# Mutational analysis of a minibinder against a hemerythrin-like protein

The site on this target, a hemerythrin-like domain-containing protein from Saprospirales, poses a problem of mixed chemistry. Its largely helical surface sets proline, alanine, valine and aromatic side chains among charged glutamate, lysine and arginine. A binder must cover nonpolar surface without leaving those charges short of water or partners.

Target sequence: MSTCQPFSIMRLTHEAIRAGLNRLEALNETLSPATAPQLKSVFGEVKRVIELHADQEDNAFYPPLEAKRPNITHAFTEEHEAEHRAFDRLSQQMEALPNGNGDLNEIQTSMRDWIQQHRDHLVHEEEILMEILPKTFTYVESVAVVRGILQYDLQEYEQFQLPWVFNRLKGPQRKVYLGMLKGCSPKDKFPDFVARVRPYLNPEEIQTFEQEELLV

Starting 70-residue minibinder: RRRRRRVSKRELFKVLLAAIDAVENDQADDLDEFISKVDDPEIKEIAKKLDDDEKEFLEDMMSFAAEEKR

The two are predicted to dock like this:
Amino acid sequence: MSTCQPFSIMRLTHEAIRAGLNRLEALNETLSPATAPQLKSVFGEVKRVIELHADQEDNAFYPPLEAKRPNITHAFTEEHEAEHRAFDRLSQQMEALPNGNGDLNEIQTSMRDWIQQHRDHLVHEEEILMEILPKTFTYVESVAVVRGILQYDLQEYEQFQLPWVFNRLKGPQRKVYLGMLKGCSPKDKFPDFVARVRPYLNPEEIQTFEQEELLV
Amino acid sequence: RRRRRRVSKRELFKVLLAAIDAVENDQADDLDEFISKVDDPEIKEIAKKLDDDEKEFLEDMMSFAAEEKR
Repeated sequence: MSTCQPFSIMRLTHEAIRAGLNRLEALNETLSPATAPQLKSVFGEVKRVIELHADQEDNAFYPPLEAKRPNITHAFTEEHEAEHRAFDRLSQQMEALPNGNGDLNEIQTSMRDWIQQHRDHLVHEEEILMEILPKTFTYVESVAVVRGILQYDLQEYEQFQLPWVFNRLKGPQRKVYLGMLKGCSPKDKFPDFVARVRPYLNPEEIQTFEQEELLV
Repeated sequence: RRRRRRVSKRELFKVLLAAIDAVENDQADDLDEFISKVDDPEIKEIAKKLDDDEKEFLEDMMSFAAEEKR
């Protein structure tokens, strides 16, 4: 009987992305020339996490899923492609950010639309794909899929996605995430991953997680 | 010169499923033994194309499956 939930990585990454989208929305609603650099910075971080997440799904999650359940992922890959184009357009608008207020209004509208589109994508994936995972994969197969996800771009995961996601999770979610890492990390990588997230833990979390052997 | 992808992720997962099954049924202890014994021609053809990273991944998962069986 396993003690981790390998596919919790998918839902927990979605929760962290939602926190990032909420931050973007708040900055976007009060967008001004003075605050545009902060919006651009936060947008860059969220884009970076979402693009890796979409690539992990397209390249490491969907192929195993298609091997078990043919013809179920095509729509989601199309959603990823459309979102990539939307990212490119928003990035261009921000890089060409002019001195005039008219372009800020256009960015504000485009950002609002994109945030809603991505929220809908997350719900769509959760309602369709995540519901079938327990019926599709055994525990060992689930660990293999998740290990493949982590290994897809190990450097980008370890250096950016992992600490970014973990910092936006709350204590109970952090416990589940560490359990997933302990069960699913590639060989010899768990200590490295713990080192990336340990700075975000308060003393109570450190004590609790050490007692539960989630940091070793 | 461009490198071409020889094994798709879908093909890799098919080999993985067969290798895990072999471990769970006590038919192979490591990847080399599994490949030498596998009868499925599709799996044999994919196995010929595996790179070192894919082999390491399969070995790690076979070891994990063996540990979970205990």

All structures and binding outcomes here are computed predictions, unsupported by measured affinities.

The binder initially engages through helix 1, which lies against target Pro63, Pro64, Glu141 and their neighbours, and helix 4, which covers target residues from Tyr139 to Arg147. Each variant carries mutations in the template, the best binder up to that point.

## 1. p.Leu17Val

The mutation p.Leu17Val is predicted to improve binding greatly. In binder helix 1, leucine touches target Lys68 and Glu141, whereas valine reaches only Glu141. Binder Phe13 now gains both residues, suggesting that the shorter neighbour lets its ring settle more fully. Although binder Asp60 loses target Lys187, this variant becomes the template.

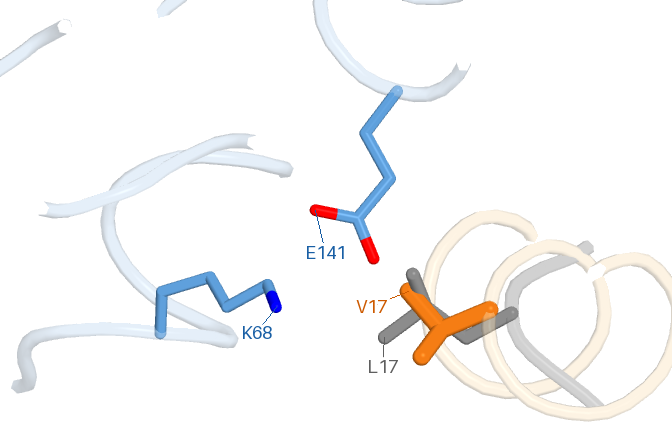
Close-up of p.Leu17Val, with the old side chain gray, the new one orange, and target Lys68 and Glu141 blue. Dashes in these pictures mark polar contacts in a single prediction; the discussion ignores those that don't recur across predictions.

## 2. p.Lys9Glu, p.Phe13Ser, p.Glu68Val

Together, p.Lys9Glu, p.Phe13Ser and p.Glu68Val are predicted to impair binding severely. In the template, Lys9 rests on target Pro63, Glu68 on target Tyr139 and Val140, and Phe13 in a target pocket formed by Pro64, Lys68, Phe137, Glu141 and Val145. The variant cannot be placed reliably. Losing the ring is a plausible cause, but its effect is not isolated.

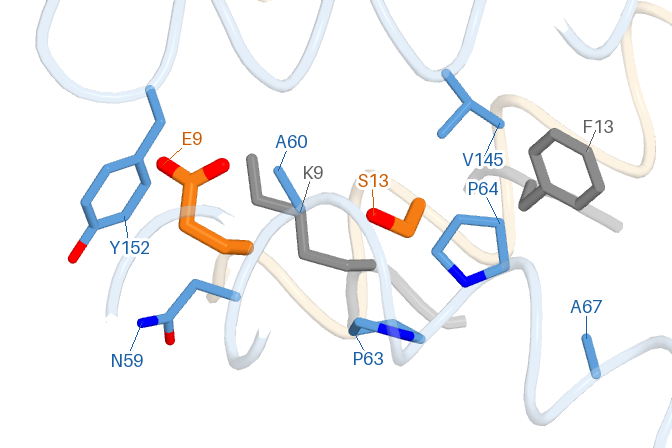
Mutations p.Phe13Ser and p.Lys9Glu, with target Pro63, Pro64, Ala67 and Val145.

## 3. p.Lys9His, p.Phe57His, p.Phe64Tyr

Predicted binding diminishes sharply with p.Lys9His, p.Phe57His and p.Phe64Tyr. Binder His9 keeps target Pro63 and adds a hydrogen bond to the Asn59 backbone. In helix 4, His57 trades packing against target Ala144 and Arg147 for a hydrogen bond to Gln151, while binder Tyr64 and Glu68 lose target Tyr139. The new polar bonds apparently fail to repay the lost packing.

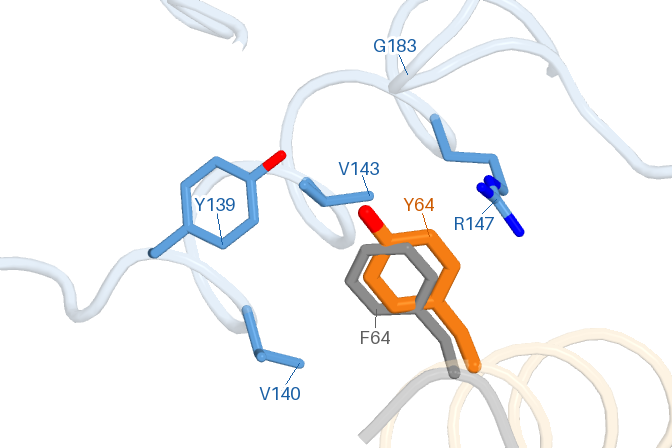
Mutation p.Phe64Tyr, with target Tyr139, Val140 and Val143.

## 4. p.Phe13Tyr

On its own, p.Phe13Tyr is predicted to impair binding strongly. Tyrosine touches the same pocket residues as phenylalanine, and elsewhere binder Glu68 loses target Tyr139. These contacts hardly explain so large an effect. One possibility is that the added hydroxyl sheds water without finding a partner.

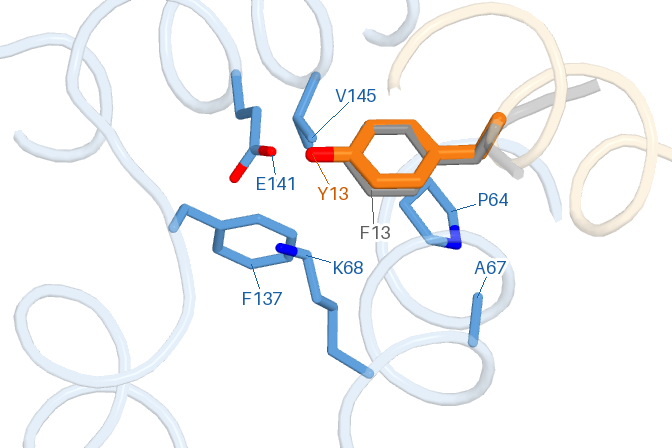
Mutation p.Phe13Tyr, with target Pro64, Lys68, Phe137, Glu141 and Val145.

## 5. p.Glu24Arg, p.Phe57Trp, p.Met61Ile

Combining p.Glu24Arg, p.Phe57Trp and p.Met61Ile is predicted to diminish binding greatly. Binder Glu24 only grazes target Val140, and arginine finds no lasting contact. In helix 4, Trp57 loses target Arg147 and Ile61 loses target Val143, though both retain Ala144. The bulkier ring and branched chain may fit less well than phenylalanine and flexible methionine.

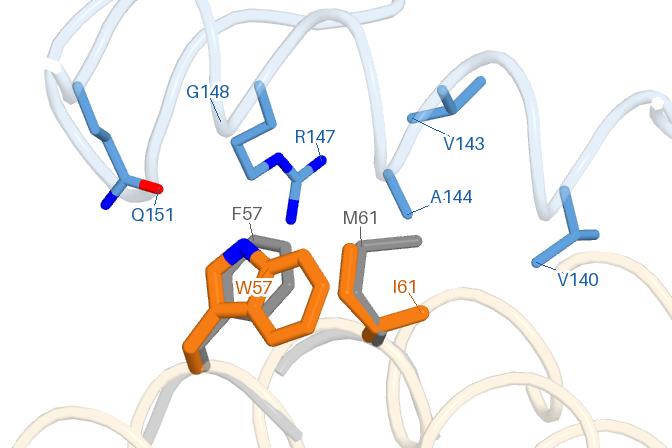
Mutations p.Met61Ile and p.Phe57Trp, with target Val143, Ala144 and Arg147.

## 6. p.Arg10Val, p.Phe13Met, p.Glu68Gln

The variant carrying p.Arg10Val, p.Phe13Met and p.Glu68Gln shows heavily impaired predicted binding. Binder Val10 lacks arginine's hydrogen bond to the target Glu66 backbone. Binder Met13 gains target Ala67 but gives up Lys68 and Val145, while binder Gln68 and Val17 lose target Tyr139 and Glu141, respectively. Poorer filling of the pocket may contribute.

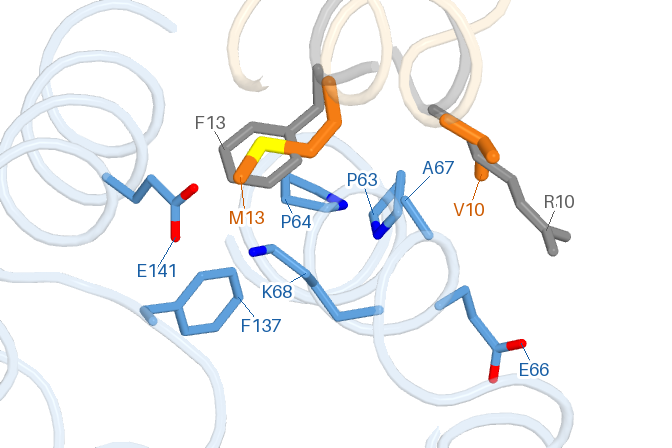
Mutations p.Phe13Met and p.Arg10Val, with target Pro63, Pro64, Glu66 and Ala67.

## 7. p.Leu16Phe

Enlarging a helix 1 side chain through p.Leu16Phe is predicted to impair binding severely. Leucine touches target Ala144, and phenylalanine extends to Val140 and Glu141 as well. However, binder Val17 loses target Glu141 and binder Glu68 loses target Val140, so the ring seems to take its surface at the expense of other side chains.

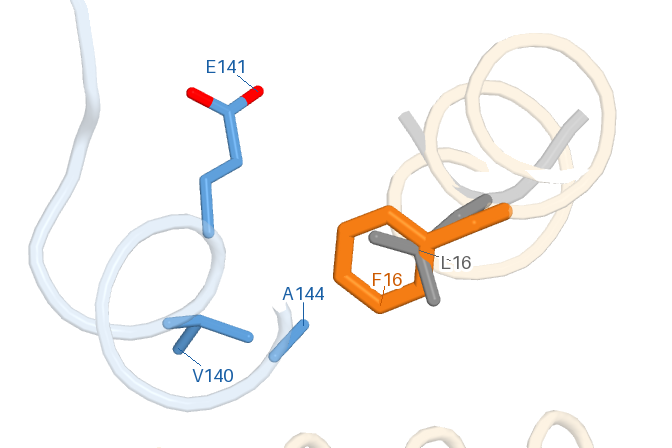
Mutation p.Leu16Phe, with target Val140, Glu141 and Ala144.

## 8. p.Val17Glu

With p.Val17Glu, binding is predicted to diminish. Valine's packing against target Glu141 gives way to a salt bridge with target Lys68, but the new carboxylate also lies near the negative charge of Glu141. Repulsion and lost packing probably outweigh the ion pair.

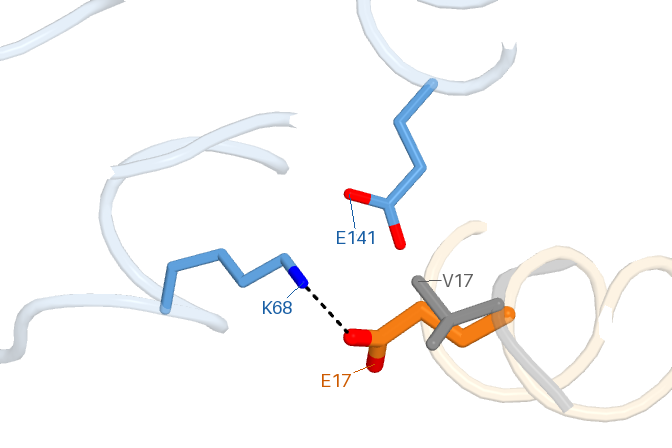
Mutation p.Val17Glu, with target Lys68 and Glu141.

## 9. p.Arg10Met, p.Ala65Ile, p.Glu68Leu

The mutations p.Arg10Met, p.Ala65Ile and p.Glu68Leu are predicted to impair binding greatly. Binder Met10 loses target Pro63 and the hydrogen bond to the Glu66 backbone. In helix 4, Ile65 settles against target Val140, which alanine only brushes, but Leu68 leaves that valine and Met61 loses target Val143. The added hydrophobic bulk appears mainly to rearrange contacts.

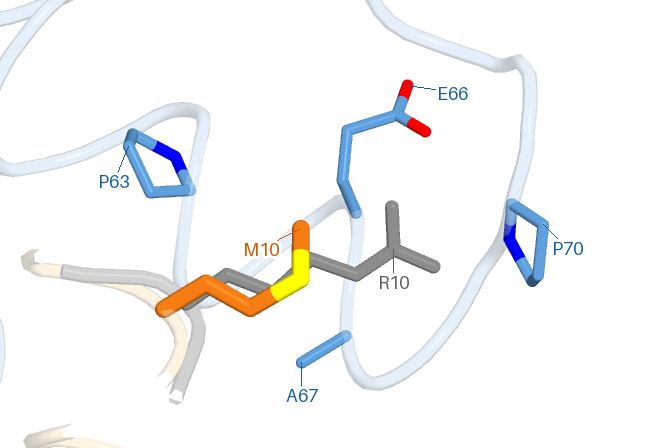
Mutation p.Arg10Met, with target Pro63, Glu66 and Ala67.

## 10. p.Glu24Tyr

Modelled binding diminishes steeply with p.Glu24Tyr. Both side chains merely skim target Val140 from binder helix 1, so the ring adds no firm packing. Binder Glu68 loses target Tyr139, but the contacts leave the size of the penalty unexplained.

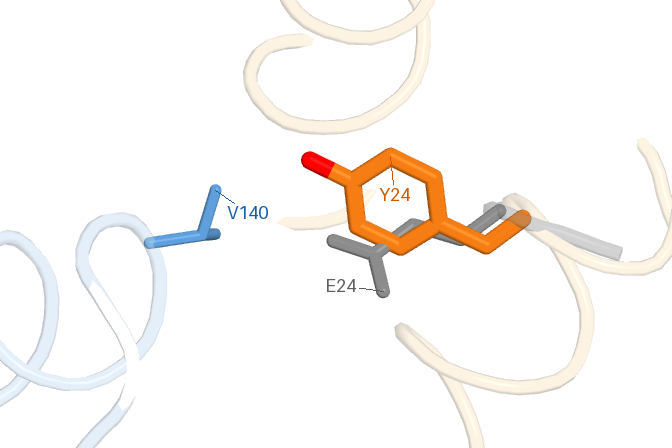
Mutation p.Glu24Tyr, with target Val140.

## 11. p.Phe64Met

In helix 4, p.Phe64Met is predicted to impair binding. Methionine preserves contact with target Val140 and Val143 but no longer reaches Tyr139. A broad, rigid ring probably covers this nonpolar patch better than a narrow, flexible chain.

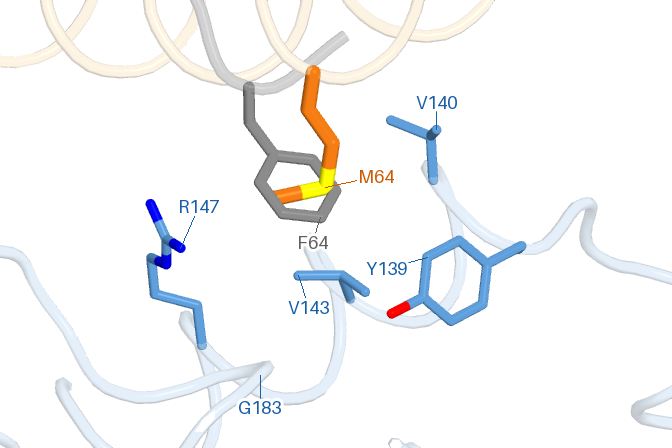
Mutation p.Phe64Met, with target Tyr139, Val140 and Val143.

## 12. p.Arg10Asn

The single mutation p.Arg10Asn is predicted to diminish binding. Arginine lies along target Pro63, Glu66 and Ala67 and donates a hydrogen bond to the Glu66 backbone. Asparagine bonds to the Pro63 backbone instead and packs only against Ala67. Because a hydrogen bond remains, reduced packing is the likelier cause.

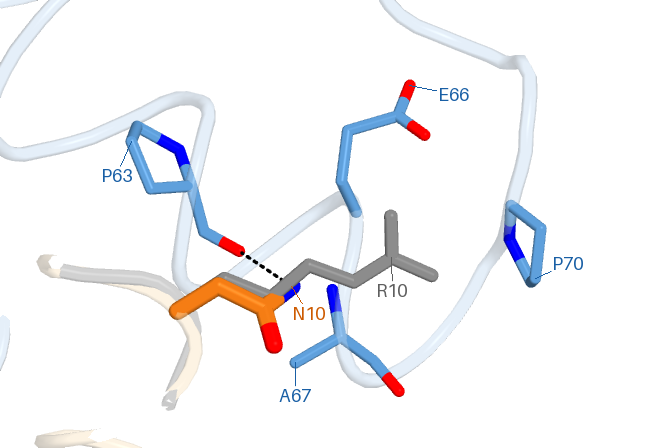
Mutation p.Arg10Asn, with target Pro63, Glu66 and Ala67.

## 13. p.Phe13Gln

Introducing p.Phe13Gln is predicted to impair binding drastically. Phenylalanine spans the target pocket from Pro64 to Val145, whereas the glutamine variant yields no dependable bound arrangement. This suggests that the template relies on the ring as an anchor that a polar amide cannot replace.

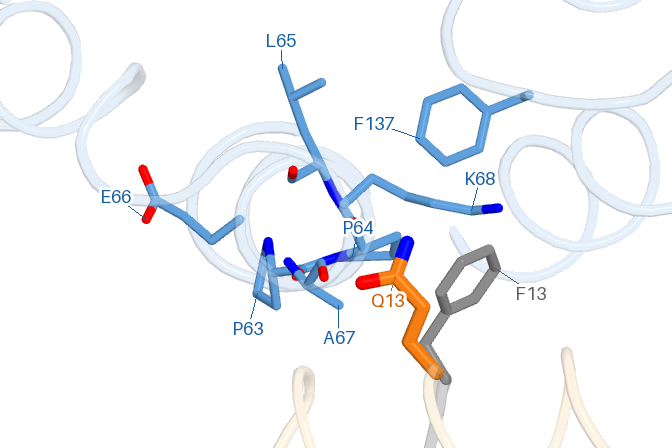
Mutation p.Phe13Gln laid onto the template's pose, with target Pro64, Lys68 and Phe137.

## 14. p.Arg10Val, p.Phe13Ala, p.Val17Phe

Together, p.Arg10Val, p.Phe13Ala and p.Val17Phe are predicted to boost binding. Binder Phe17 touches target Pro64, Lys68, Phe137, Glu141 and Val145, the same set previously held by binder Phe13, while Ala13 retains only target Pro64. The ring thus enters the pocket from one helical turn further along, with alanine presumably leaving it room.

Binder Val10 keeps target Pro63 and Ala67 without arginine's hydrogen bond, and binder Lys9 gains target Asn59. In helix 4, Phe57 shifts from target Ala144 to Gly148 and Gln151, while binder Phe64 and Glu68 release target Tyr139. No mutation can be credited alone, and all three join the template.

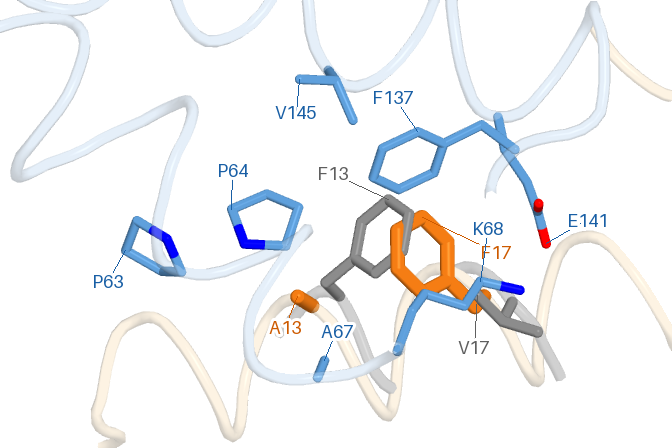
Mutations p.Phe13Ala and p.Val17Phe, with target Pro64, Lys68, Phe137, Glu141 and Val145.

## 15. p.Val10Ile, p.Phe17Leu, p.Phe64Tyr

Relative to the new template, p.Val10Ile, p.Phe17Leu and p.Phe64Tyr are predicted to diminish binding. Binder Leu17 keeps target Lys68 and Glu141 but misses Pro64, Phe137 and Val145. Binder Ile10 moves from target Pro63 and Ala67 to Glu66, binder Ala13 picks up target Pro63, and Tyr64 keeps phenylalanine's contacts. An underfilled pocket is a likely, though unisolated, cause.

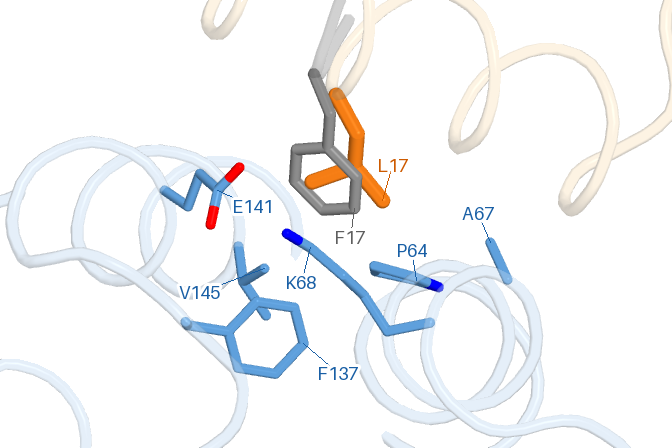
Mutation p.Phe17Leu, with target Pro64, Lys68, Phe137, Glu141 and Val145.

## 16. p.Phe17Met

By itself, p.Phe17Met is predicted to impair binding. Methionine reaches most of the pocket but falls short of target Val145. Binder Phe64 regains target Tyr139, while binder Asp60 loses a salt bridge with target Arg147. The ring may both fill the pocket and help position helix 4.

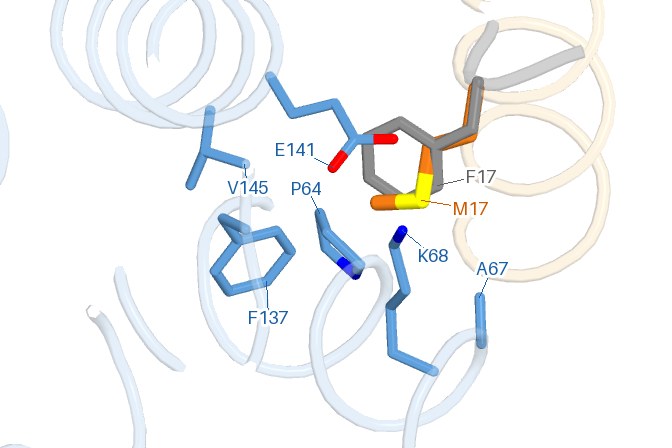
Mutation p.Phe17Met, with target Pro64, Lys68, Phe137, Glu141 and Val145.

## 17. p.Val10Leu, p.Phe64His, p.Glu68Ile

Binding is predicted to diminish with p.Val10Leu, p.Phe64His and p.Glu68Ile. Binder Leu10 exchanges target Pro63 for Glu66, binder His64 loses target Val143, and binder Ile68 adds target Tyr139. Among other shifts, target Ala144 loses binder Leu16 and regains binder Phe57. Polar histidine may suit the target's valines poorly, although its effect cannot be separated from the others.

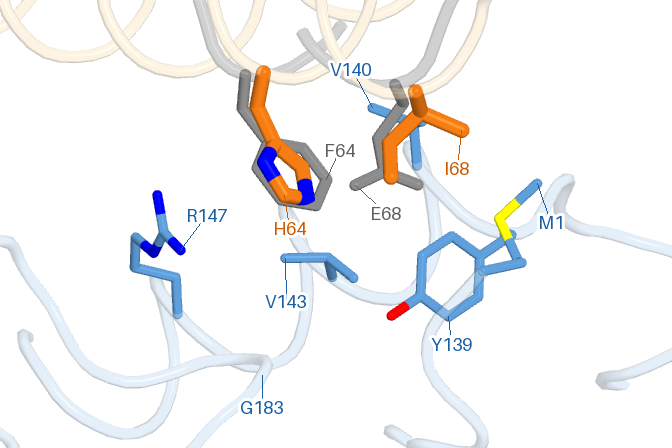
Mutations p.Phe64His and p.Glu68Ile, with target Tyr139, Val140 and Val143.

## The resulting design and the site's preferences

Variant 14 is the best overall, with a confidently modelled interface and greatly improved predicted binding over the start. Its net mutations are p.Arg10Val, p.Phe13Ala and p.Leu17Phe, the last reached by way of valine.

Final sequence: RRRRRRVSKVELAKVLFAAIDAVENDQADDLDEFISKVDDPEIKEIAKKLDDDEKEFLEDMMSFAAEEKR

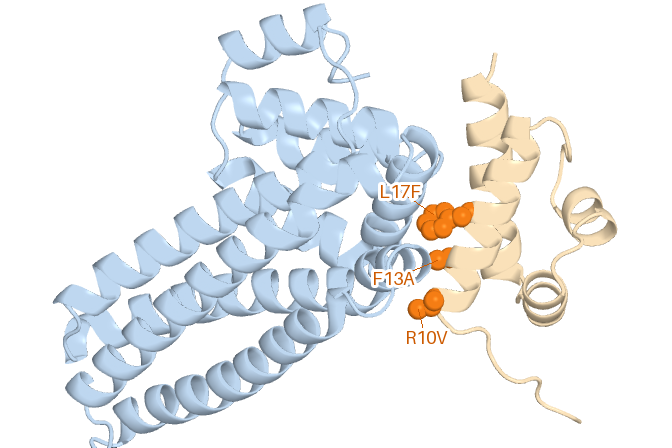
The whole final complex, with the target pale blue, the binder pale orange and side chains that differ from the start as orange spheres.

Above all, the predictions favor a phenylalanine from binder helix 1 in the target pocket of Pro64, Lys68, Phe137, Glu141 and Val145. It can come from binder position 13 with valine at 17 or, as in the best design, from 17 with alanine at 13. Variants that replace this anchor with a polar residue, tyrosine, leucine or methionine all fare worse. At binder position 10, the best design covers target Pro63 and Ala67 with valine and does without a hydrogen bond.

On helix 4, the predictions favor keeping Phe57, Met61 and Phe64 as nonpolar cover for the target surface from Val140 to Gln151, with binder Asp60 paired to target Arg147. Contact with target Tyr139 appears dispensable. The predictions argue against aromatic bulk at binder positions 16 and 24, a negative charge beside target Glu141, and trading established packing for new polar bonds.